How does a protein grip a surface made mostly of loops, where flexible, greasy methionines lie among polar side chains and backbone groups that water already satisfies? That is the problem posed by this site on the copper resistance protein CopC from Saccharobesus litoralis. Our binder is a nanobody. Every structure and outcome here is computed, and none is measured.

The target: MKKLLTLLFTLTITFSALGHAKLEAITPSNNAMLMHSPKELALSFNHAVKAVKVVLKKKKGQVVNFSFKPSKHAQKQFKWALPKLSPAMYEVEWTILGSDGHKIKGSSEFMVH

The starting nanobody: EVQLVESGGGLVQTGDSLRLSCAASGSTSGIRIMAWFRQAPGKQRELVARVKSDGDTYYADFAKVRFTISRDTAKQTVYLQMSSLRPEDTAVYYCAVGVRRTTYWGQGTQVTVSS

Predicted complex (target, then binder):
Amino acid sequence: MKKLLTLLFTLTITFSALGHAKLEAITPSNNAMLMHSPKELALSFNHAVKAVKVVLKKKKGQVVNFSFKPSKHAQKQFKWALPKLSPAMYEVEWTILGSDGHKIKGSSEFMVH
Amino acid sequence: EVQLVESGGGLVQTGDSLRLSCAASGSTSGIRIMAWFRQAPGKQRELVARVKSDGDTYYADFAKVRFTISRDTAKQTVYLQMSSLRPEDTAVYYCAVGVRRTTYWGQGTQVTVSS
């Protein structure tokens, strides 16, 4: 039960000269031109973050429901299954909360044909 | 397995025209979409225009009037005719093609528009 926790007894605040959290990878990639509906949306960050809001929408309108829920815990990688997407241009918008308490927003686009 | 070679970029003056070319080679029979993107310094890469194998075209709002995308299927070449160029059109222009679930990218050609 607590045996693994004792191995992590070092509580040192390491001073990180690293900047704010940044997106390392997104699937589908930015500007991807897909001939088939992608099966998943995935985000990967350089630091653990909480996903506060992630929205997928057609460029000119409708939000696509993929059962997003804000994360309870910080993590570096997020994946969501997607419903079948019709041919259109899509935009992903995200808001994350970094460990420093700041919210960071980003967006990415892809096309389904 | 698709290689893309852009050409036609250069330094021009405001109001000039340029024609960009992009030749695709390798496993080209599966190409369904050919497109031009651009990336200005410090900005995200953005779509300029794309053409599908059925001839359907799409243009970004900034490109609708001044730019024309076309495709020569026999040569597997996509063109971007740019007219009435402005300094804000200064960017690296990238060719891209869509094959199944993969997007292939060229290395880009620089277009610089002086005032």

We number sequentially along each chain, without an antibody numbering scheme. At the start, the binder's CDR1 loop rests against target Met33, Met35 and His113. In CDR3, Arg100 makes a backbone-to-backbone hydrogen bond with target Met35, and Thr103 bonds to the backbone of target Met33. Framework and CDR2 residues add contacts with target Asn31, Met89, Met111 and His113, among others. Each candidate carries mutations in the binder and is compared with the baseline, the best design so far.

Suppose someone claims that Ala96→Val, at the base of CDR3, makes a better binder. Do you agree? You should disagree, as it is predicted to bind worse. The alanine only grazes target Met33, and with valine no reliable bound arrangement emerges. Perhaps there is no room for two more methyl groups.

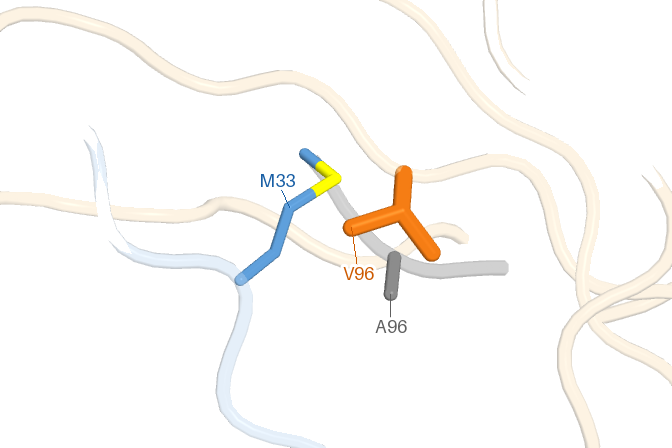
Ala96→Val beside target Met33, with the old side chain in gray, the new one in orange and the target in blue. Here and below, any dashes link polar atoms that lie close in one sampled model; the discussion ignores those that don't recur across predictions.

Is it true that Ile33→Val in CDR1, together with Val97→Ala in CDR3, changes binding very little? It is false: predicted binding improves. Val33 keeps the isoleucine's contacts with target Met33, Met35 and His113, and Ala97 brushes target Met33 as the valine did. Trimming may ease the fit, but the contacts do not explain the gain, and we cannot credit either mutation alone. Both enter the baseline.

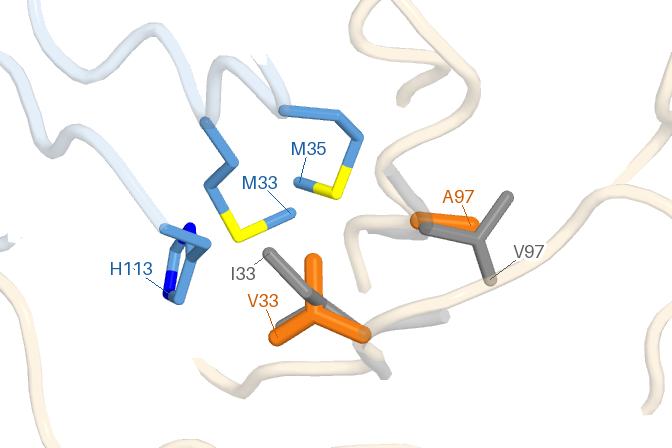
Ile33→Val and Val97→Ala with target Met33, Met35 and His113.

Briefly, what does Arg32→Ile in CDR1 do to binding? The prediction is that it impairs it. Isoleucine lies against target Met35 as arginine did, but the binder shifts. Its Leu47 gains contact with target Asn31 and its Tyr58 bonds to target Glu109, while Phe37 and Trp105 leave Asn31 and the Arg100 backbone bond breaks. Apparently, being hydrophobic is not enough here.

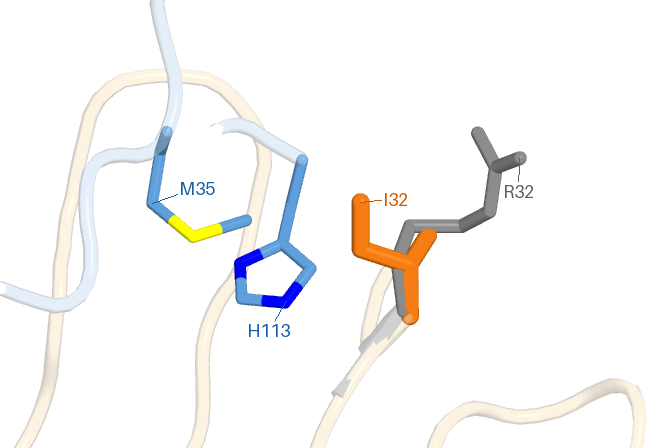
Arg32→Ile near target Met35 and His113, with the old binder laid onto the new pose.

Does binding survive Val99→Leu in CDR3 intact? No, it is expected to weaken. Valine has no steady contact with the target, and leucine only skims its Met33 and Met35. Binder Arg50 picks up target Met111, but the neighboring Arg100 loses its backbone bond, which is probably the greater cost.

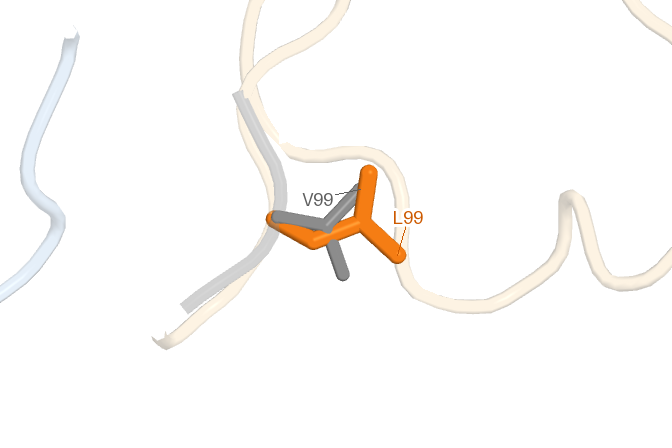
Val99→Leu, with no target residue close enough to be drawn.

Would Ala96→Val cost some binding now that the baseline carries Val33 and Ala97? Yes, predicted binding falls. The alanine's light touch on target Met33 again gives way to a complex that cannot be placed with confidence. Shrinking the next residue does not seem to have made room for valine.

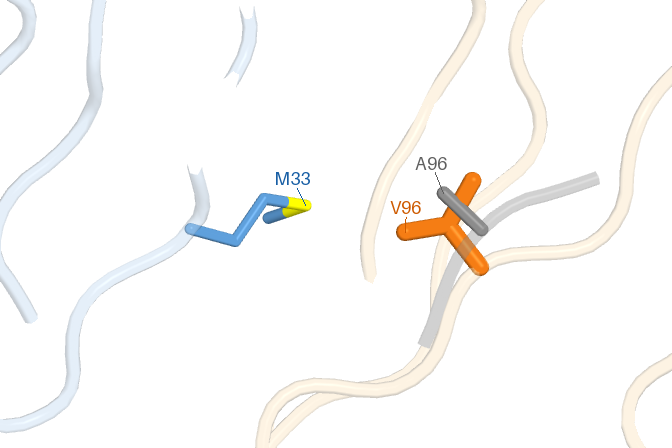
Ala96→Val beside target Met33.

Would you agree that Val33→Phe makes a better binder than the baseline? The prediction disagrees: it binds far worse. Valine sits against target Met33, Met35 and His113, whereas phenylalanine yields no dependable pose. A spot that accommodates valine or isoleucine is plausibly too tight for a ring.

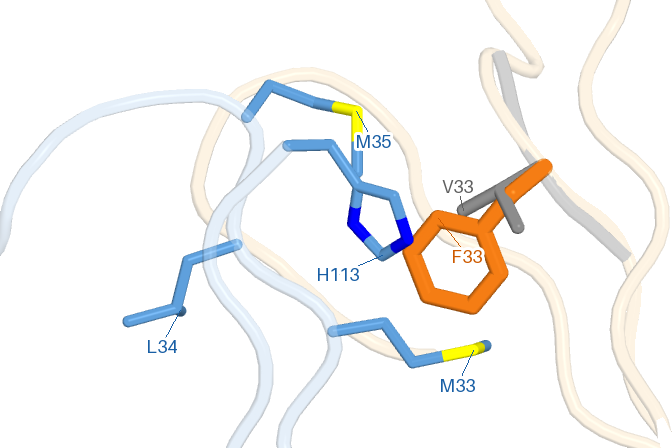
Val33→Phe laid onto the earlier design's pose, with target Met33, Leu34, Met35 and His113.

True or false, Thr103→Tyr makes little difference? False, because modelled binding deteriorates sharply. Threonine hydrogen-bonds to the backbone of target Met33, and with tyrosine the docking becomes uncertain. Both carry a hydroxyl, but tyrosine holds it at the far end of a ring, presumably too far out for the same job.

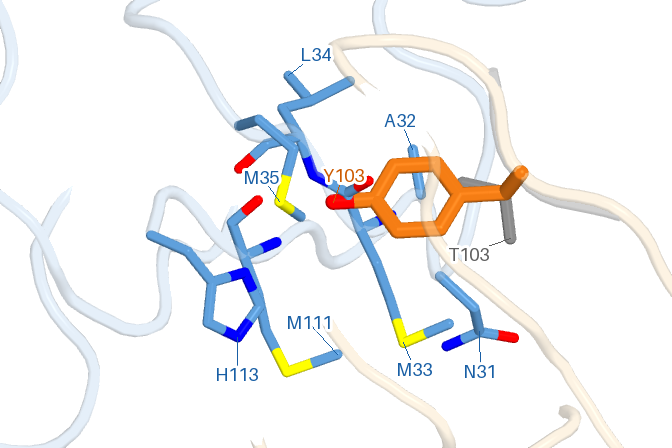
Thr103→Tyr laid onto the earlier design's pose, with target Asn31 through Met35, Met111 and His113.

In short, how does Arg32→Phe affect binding? It improves it greatly, by prediction. Where arginine lay only against target Met35, the ring meets Leu34, Met35 and His113. Binder Val33 gives up target Met35, and binder Tyr58 moves from target Met89 to Met111. A broad, flat face likely suits this patch because it can cover a leucine, a methionine and a histidine at once. Phe32 joins the baseline.

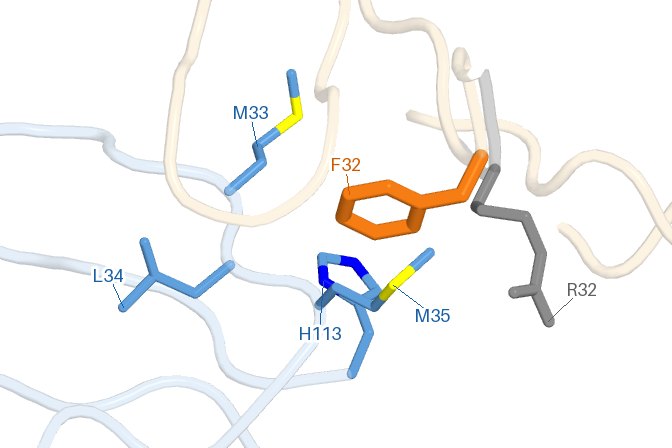
Arg32→Phe with target Met33, Leu34, Met35 and His113.

Does binding come through Tyr58→Phe in CDR2, combined with Thr103→Asp, intact? No, it is predicted to weaken greatly. Locally things look fine: Phe58 keeps target Met111 and adds Met89, while Asp103 still bonds to the backbone of target Met33 and also presses against that residue. Yet the binder shifts, its Ala35 leaves Met33, and the Arg100 backbone bond is lost. Those losses may outweigh the gains, though we cannot say which mutation causes them.

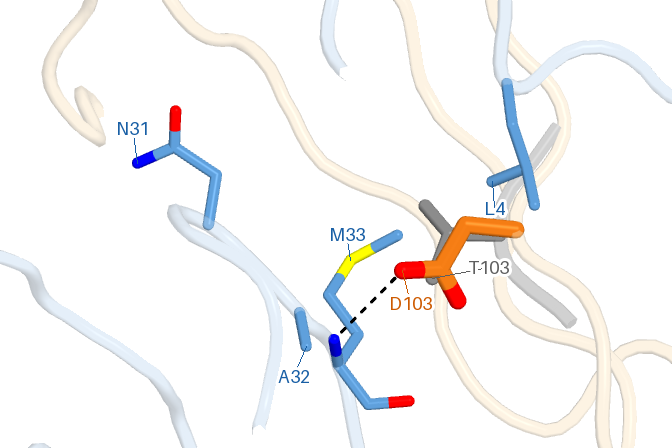
Thr103→Asp with target Leu4, Asn31, Ala32 and Met33, the old binder laid onto the new pose.

Is it true that Ala97→Ile would cost the binder some of its hold? It is, since computed binding drops. Isoleucine makes no more of target Met33 than alanine's glancing contact did. Binder Phe32 gains Met33, but Tyr58 loses target Met111 and Arg100 loses its backbone bond. The extra bulk may nudge CDR3 out of position.

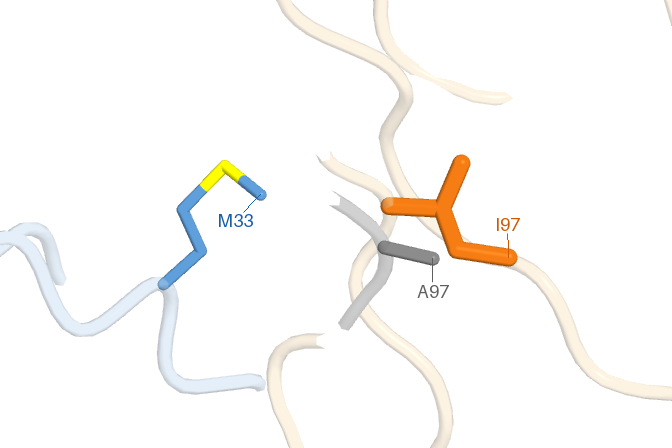
Ala97→Ile beside target Met33.

The next claim is that Phe32→Asn with Thr103→Ile beats the baseline. Agree or disagree? Disagree, for predicted binding is far worse, and no credible pose is found. One mutation removes the ring from target Leu34, Met35 and His113, and the other removes the hydroxyl beside the target's Met33 backbone. Either could be responsible.

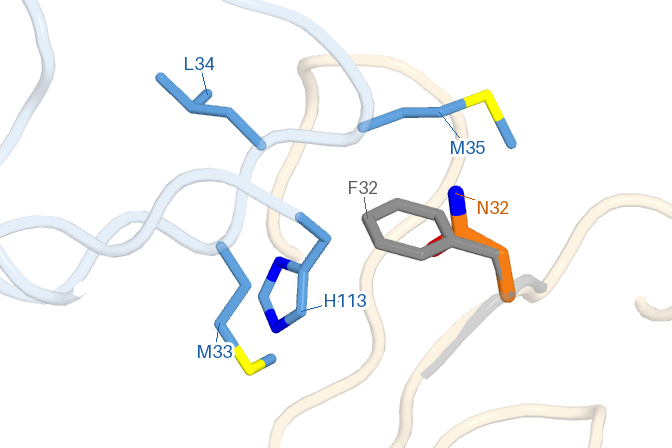
Phe32→Asn laid onto the earlier design's pose, with target Met33, Leu34, Met35 and His113.

Is it fair to say that Gly98→Val in CDR3 hardly changes binding? No, binding is expected to deteriorate badly. Valine does turn glycine's faint contact with target Met33 into real packing, and binder Tyr58 regains target Met89. But Phe32 loses target Leu34, and framework Arg45 trades its earlier bond and packing with target Asn31 for a bond through its own backbone. Glycine may allow a closeness or a loop shape that valine cannot.

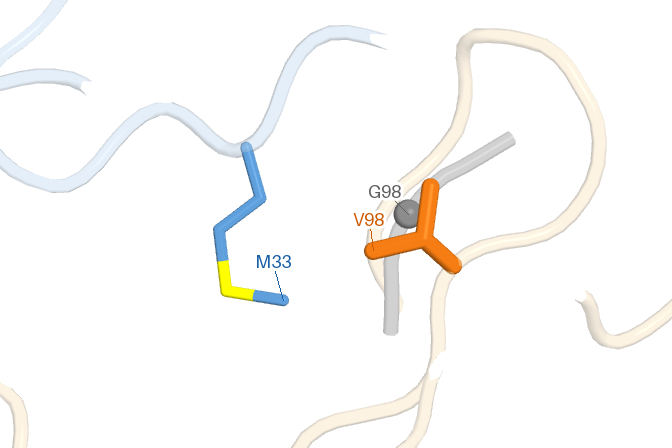
Gly98→Val beside target Met33.

What, briefly, is the effect of Tyr58→Phe with Ala96→Glu? Predicted binding is severely impaired. In the baseline, Tyr58 rests on target Met111 and Ala96 just reaches target Met33, but this candidate has no trustworthy pose. A charged side chain where even valine fares poorly is a reasonable suspect, although the pairing prevents a verdict.

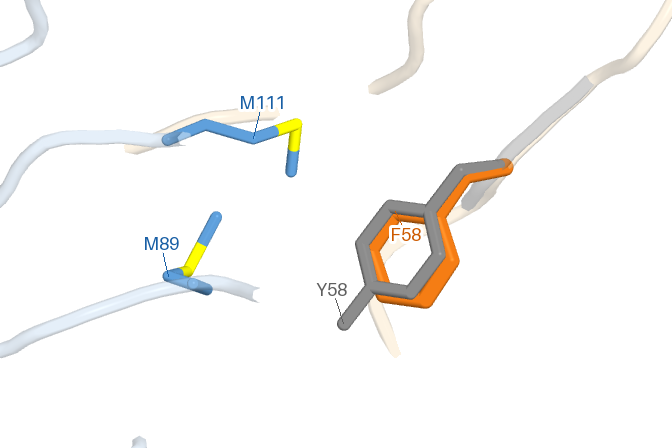
Tyr58→Phe laid onto the earlier design's pose, with target Met89 and Met111.

Does binding withstand Ala35→Pro in CDR1 together with Thr103→Val? No, the computed loss is large, and the binder's placement is unresolved. Both original residues engage target Met33, alanine by packing and threonine by a hydrogen bond. Proline constrains the backbone and lacks an amide hydrogen, while valine has threonine's shape without its hydroxyl. Either might do the damage.

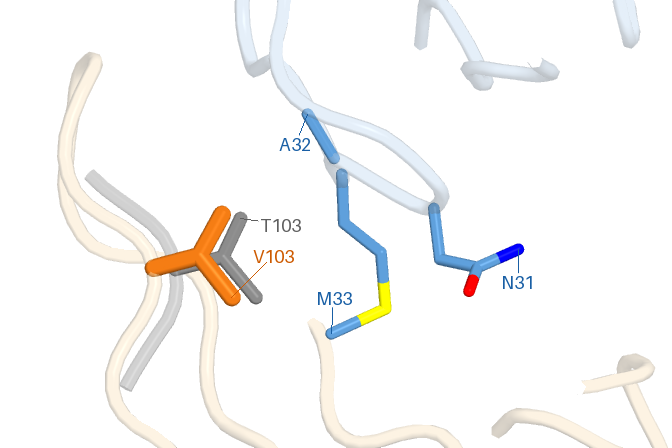
Thr103→Val laid onto the earlier design's pose, with target Asn31, Ala32 and Met33.

True or false, Phe32→Arg with Ala96→Arg would sacrifice some binding? True, and the predicted loss is heavy. No convincing complex forms. The first mutation gives up the ring on target Leu34, Met35 and His113, undoing an earlier gain, and the second puts a long, charged chain where alanine grazed target Met33. Both probably contribute.

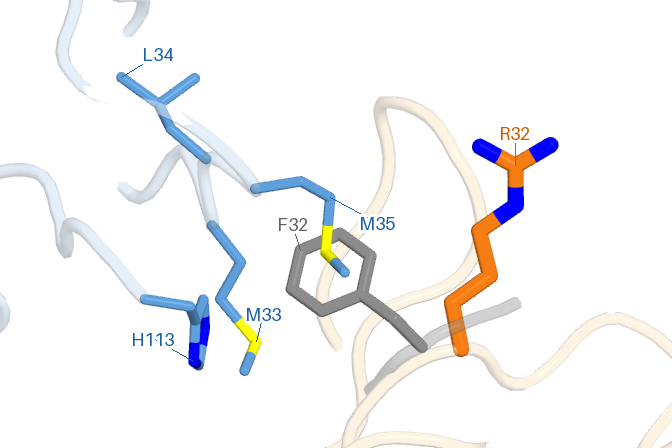
Phe32→Arg with target Met33, Leu34, Met35 and His113.

Do you accept the claim that Thr102→Phe in CDR3 gives a better binder? You should not, as it is modelled to bind far worse. Threonine makes only marginal contact with target Met33, and phenylalanine leaves the pose in doubt. The ring might disturb the loop that presents Arg100 and Thr103, but we have no contacts to confirm that.

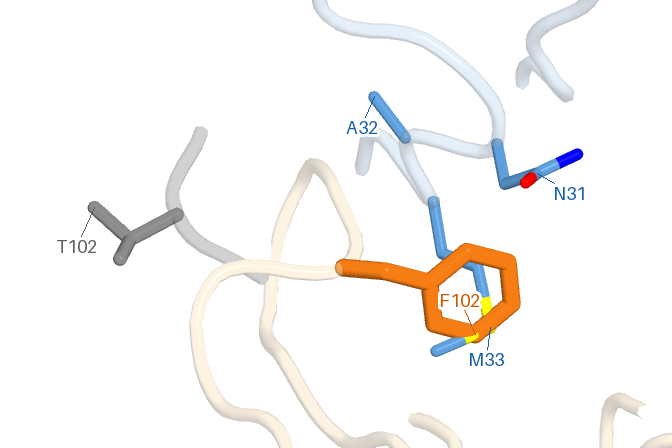
Thr102→Phe laid onto the earlier design's pose, with target Asn31, Ala32 and Met33.

Is it true that Phe32→Leu leaves binding much as it is? It is false, and the predicted decline is steep. Leucine keeps target Met35 but loses Leu34 and His113. Elsewhere, binder Arg45 stops packing against target Asn31, and Tyr58 leaves target Met111. Arginine, isoleucine and leucine each settle on Met35 alone, which suggests that the ring's breadth is what counts.

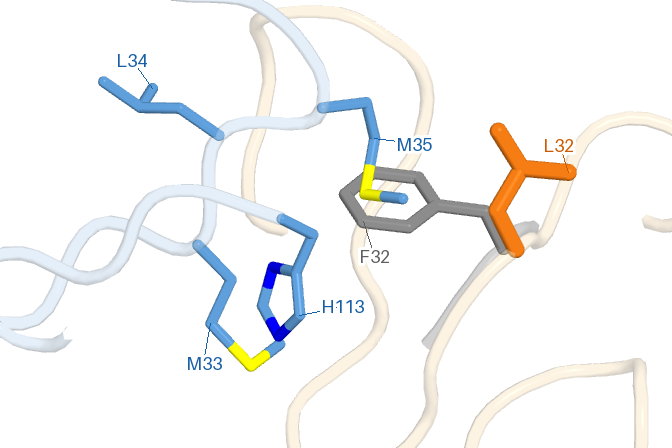
Phe32→Leu with target Met33, Leu34, Met35 and His113.

What does Arg101→Met in CDR3 do for binding? It helps, according to the prediction. Arginine scarcely reaches target Leu34, whereas methionine lies against Leu34, His36 and Pro38. A flexible, uncharged chain plausibly fits that surface better, enough to offset losing binder Arg50's hydrogen bond to target His113 and Tyr58's contact with target Met111. Met101 is carried forward.

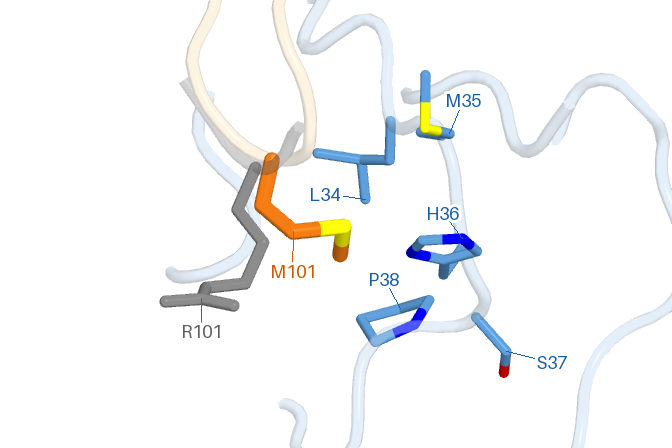
Arg101→Met with target Leu34, Met35, His36, Ser37 and Pro38.

That candidate is the best overall. It combines Arg32→Phe, Ile33→Val, Val97→Ala and Arg101→Met, has a confidently modelled interface, and is predicted to bind far better than the starting nanobody.

Its sequence: EVQLVESGGGLVQTGDSLRLSCAASGSTSGIFVMAWFRQAPGKQRELVARVKSDGDTYYADFAKVRFTISRDTAKQTVYLQMSSLRPEDTAVYYCAAGVRMTTYWGQGTQVTVSS

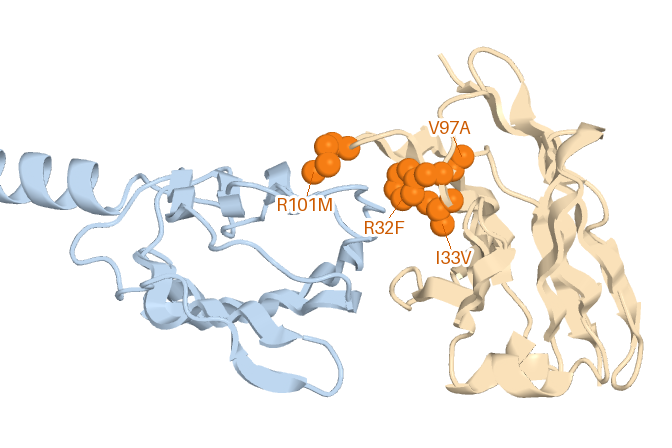
The whole final complex, with the target in pale blue, the binder in pale orange and the side chains that differ from the start as orange spheres.

So what does this target want from a binder? The predictions favor nonpolar cover for its loop from Met33 to Pro38: an aromatic ring at binder position 32 across target Leu34, Met35 and His113, and a flexible methionine at 101 against target Leu34, His36 and Pro38. Around target Met33 they favor compact binder residues, namely Val33, Ala35, Ala96, Ala97 and Gly98.

They also favor keeping two hydrogen bonds to that loop's backbone, from the small, polar Thr103 to target Met33 and from the Arg100 backbone to target Met35. Every candidate seen to lose the latter has weaker predicted binding. Around this core, binder Phe37, Arg45 and Trp105 surround target Asn31, while Leu47, Arg50 and Lys52 meet target Met89, Met111 and His113 respectively. Binder Gln44 bonds to the backbone of target Ser107, and binder Asp61 forms a salt bridge with target Lys60, though none of these outer positions is tested by mutation.

What the predictions disfavor is an aliphatic substitute for the ring at binder position 32, rings at 33, 102 or 103, and added bulk from 96 through 99. A new contact seems to pay only when the backbone bonds and the ring's packing stay in place.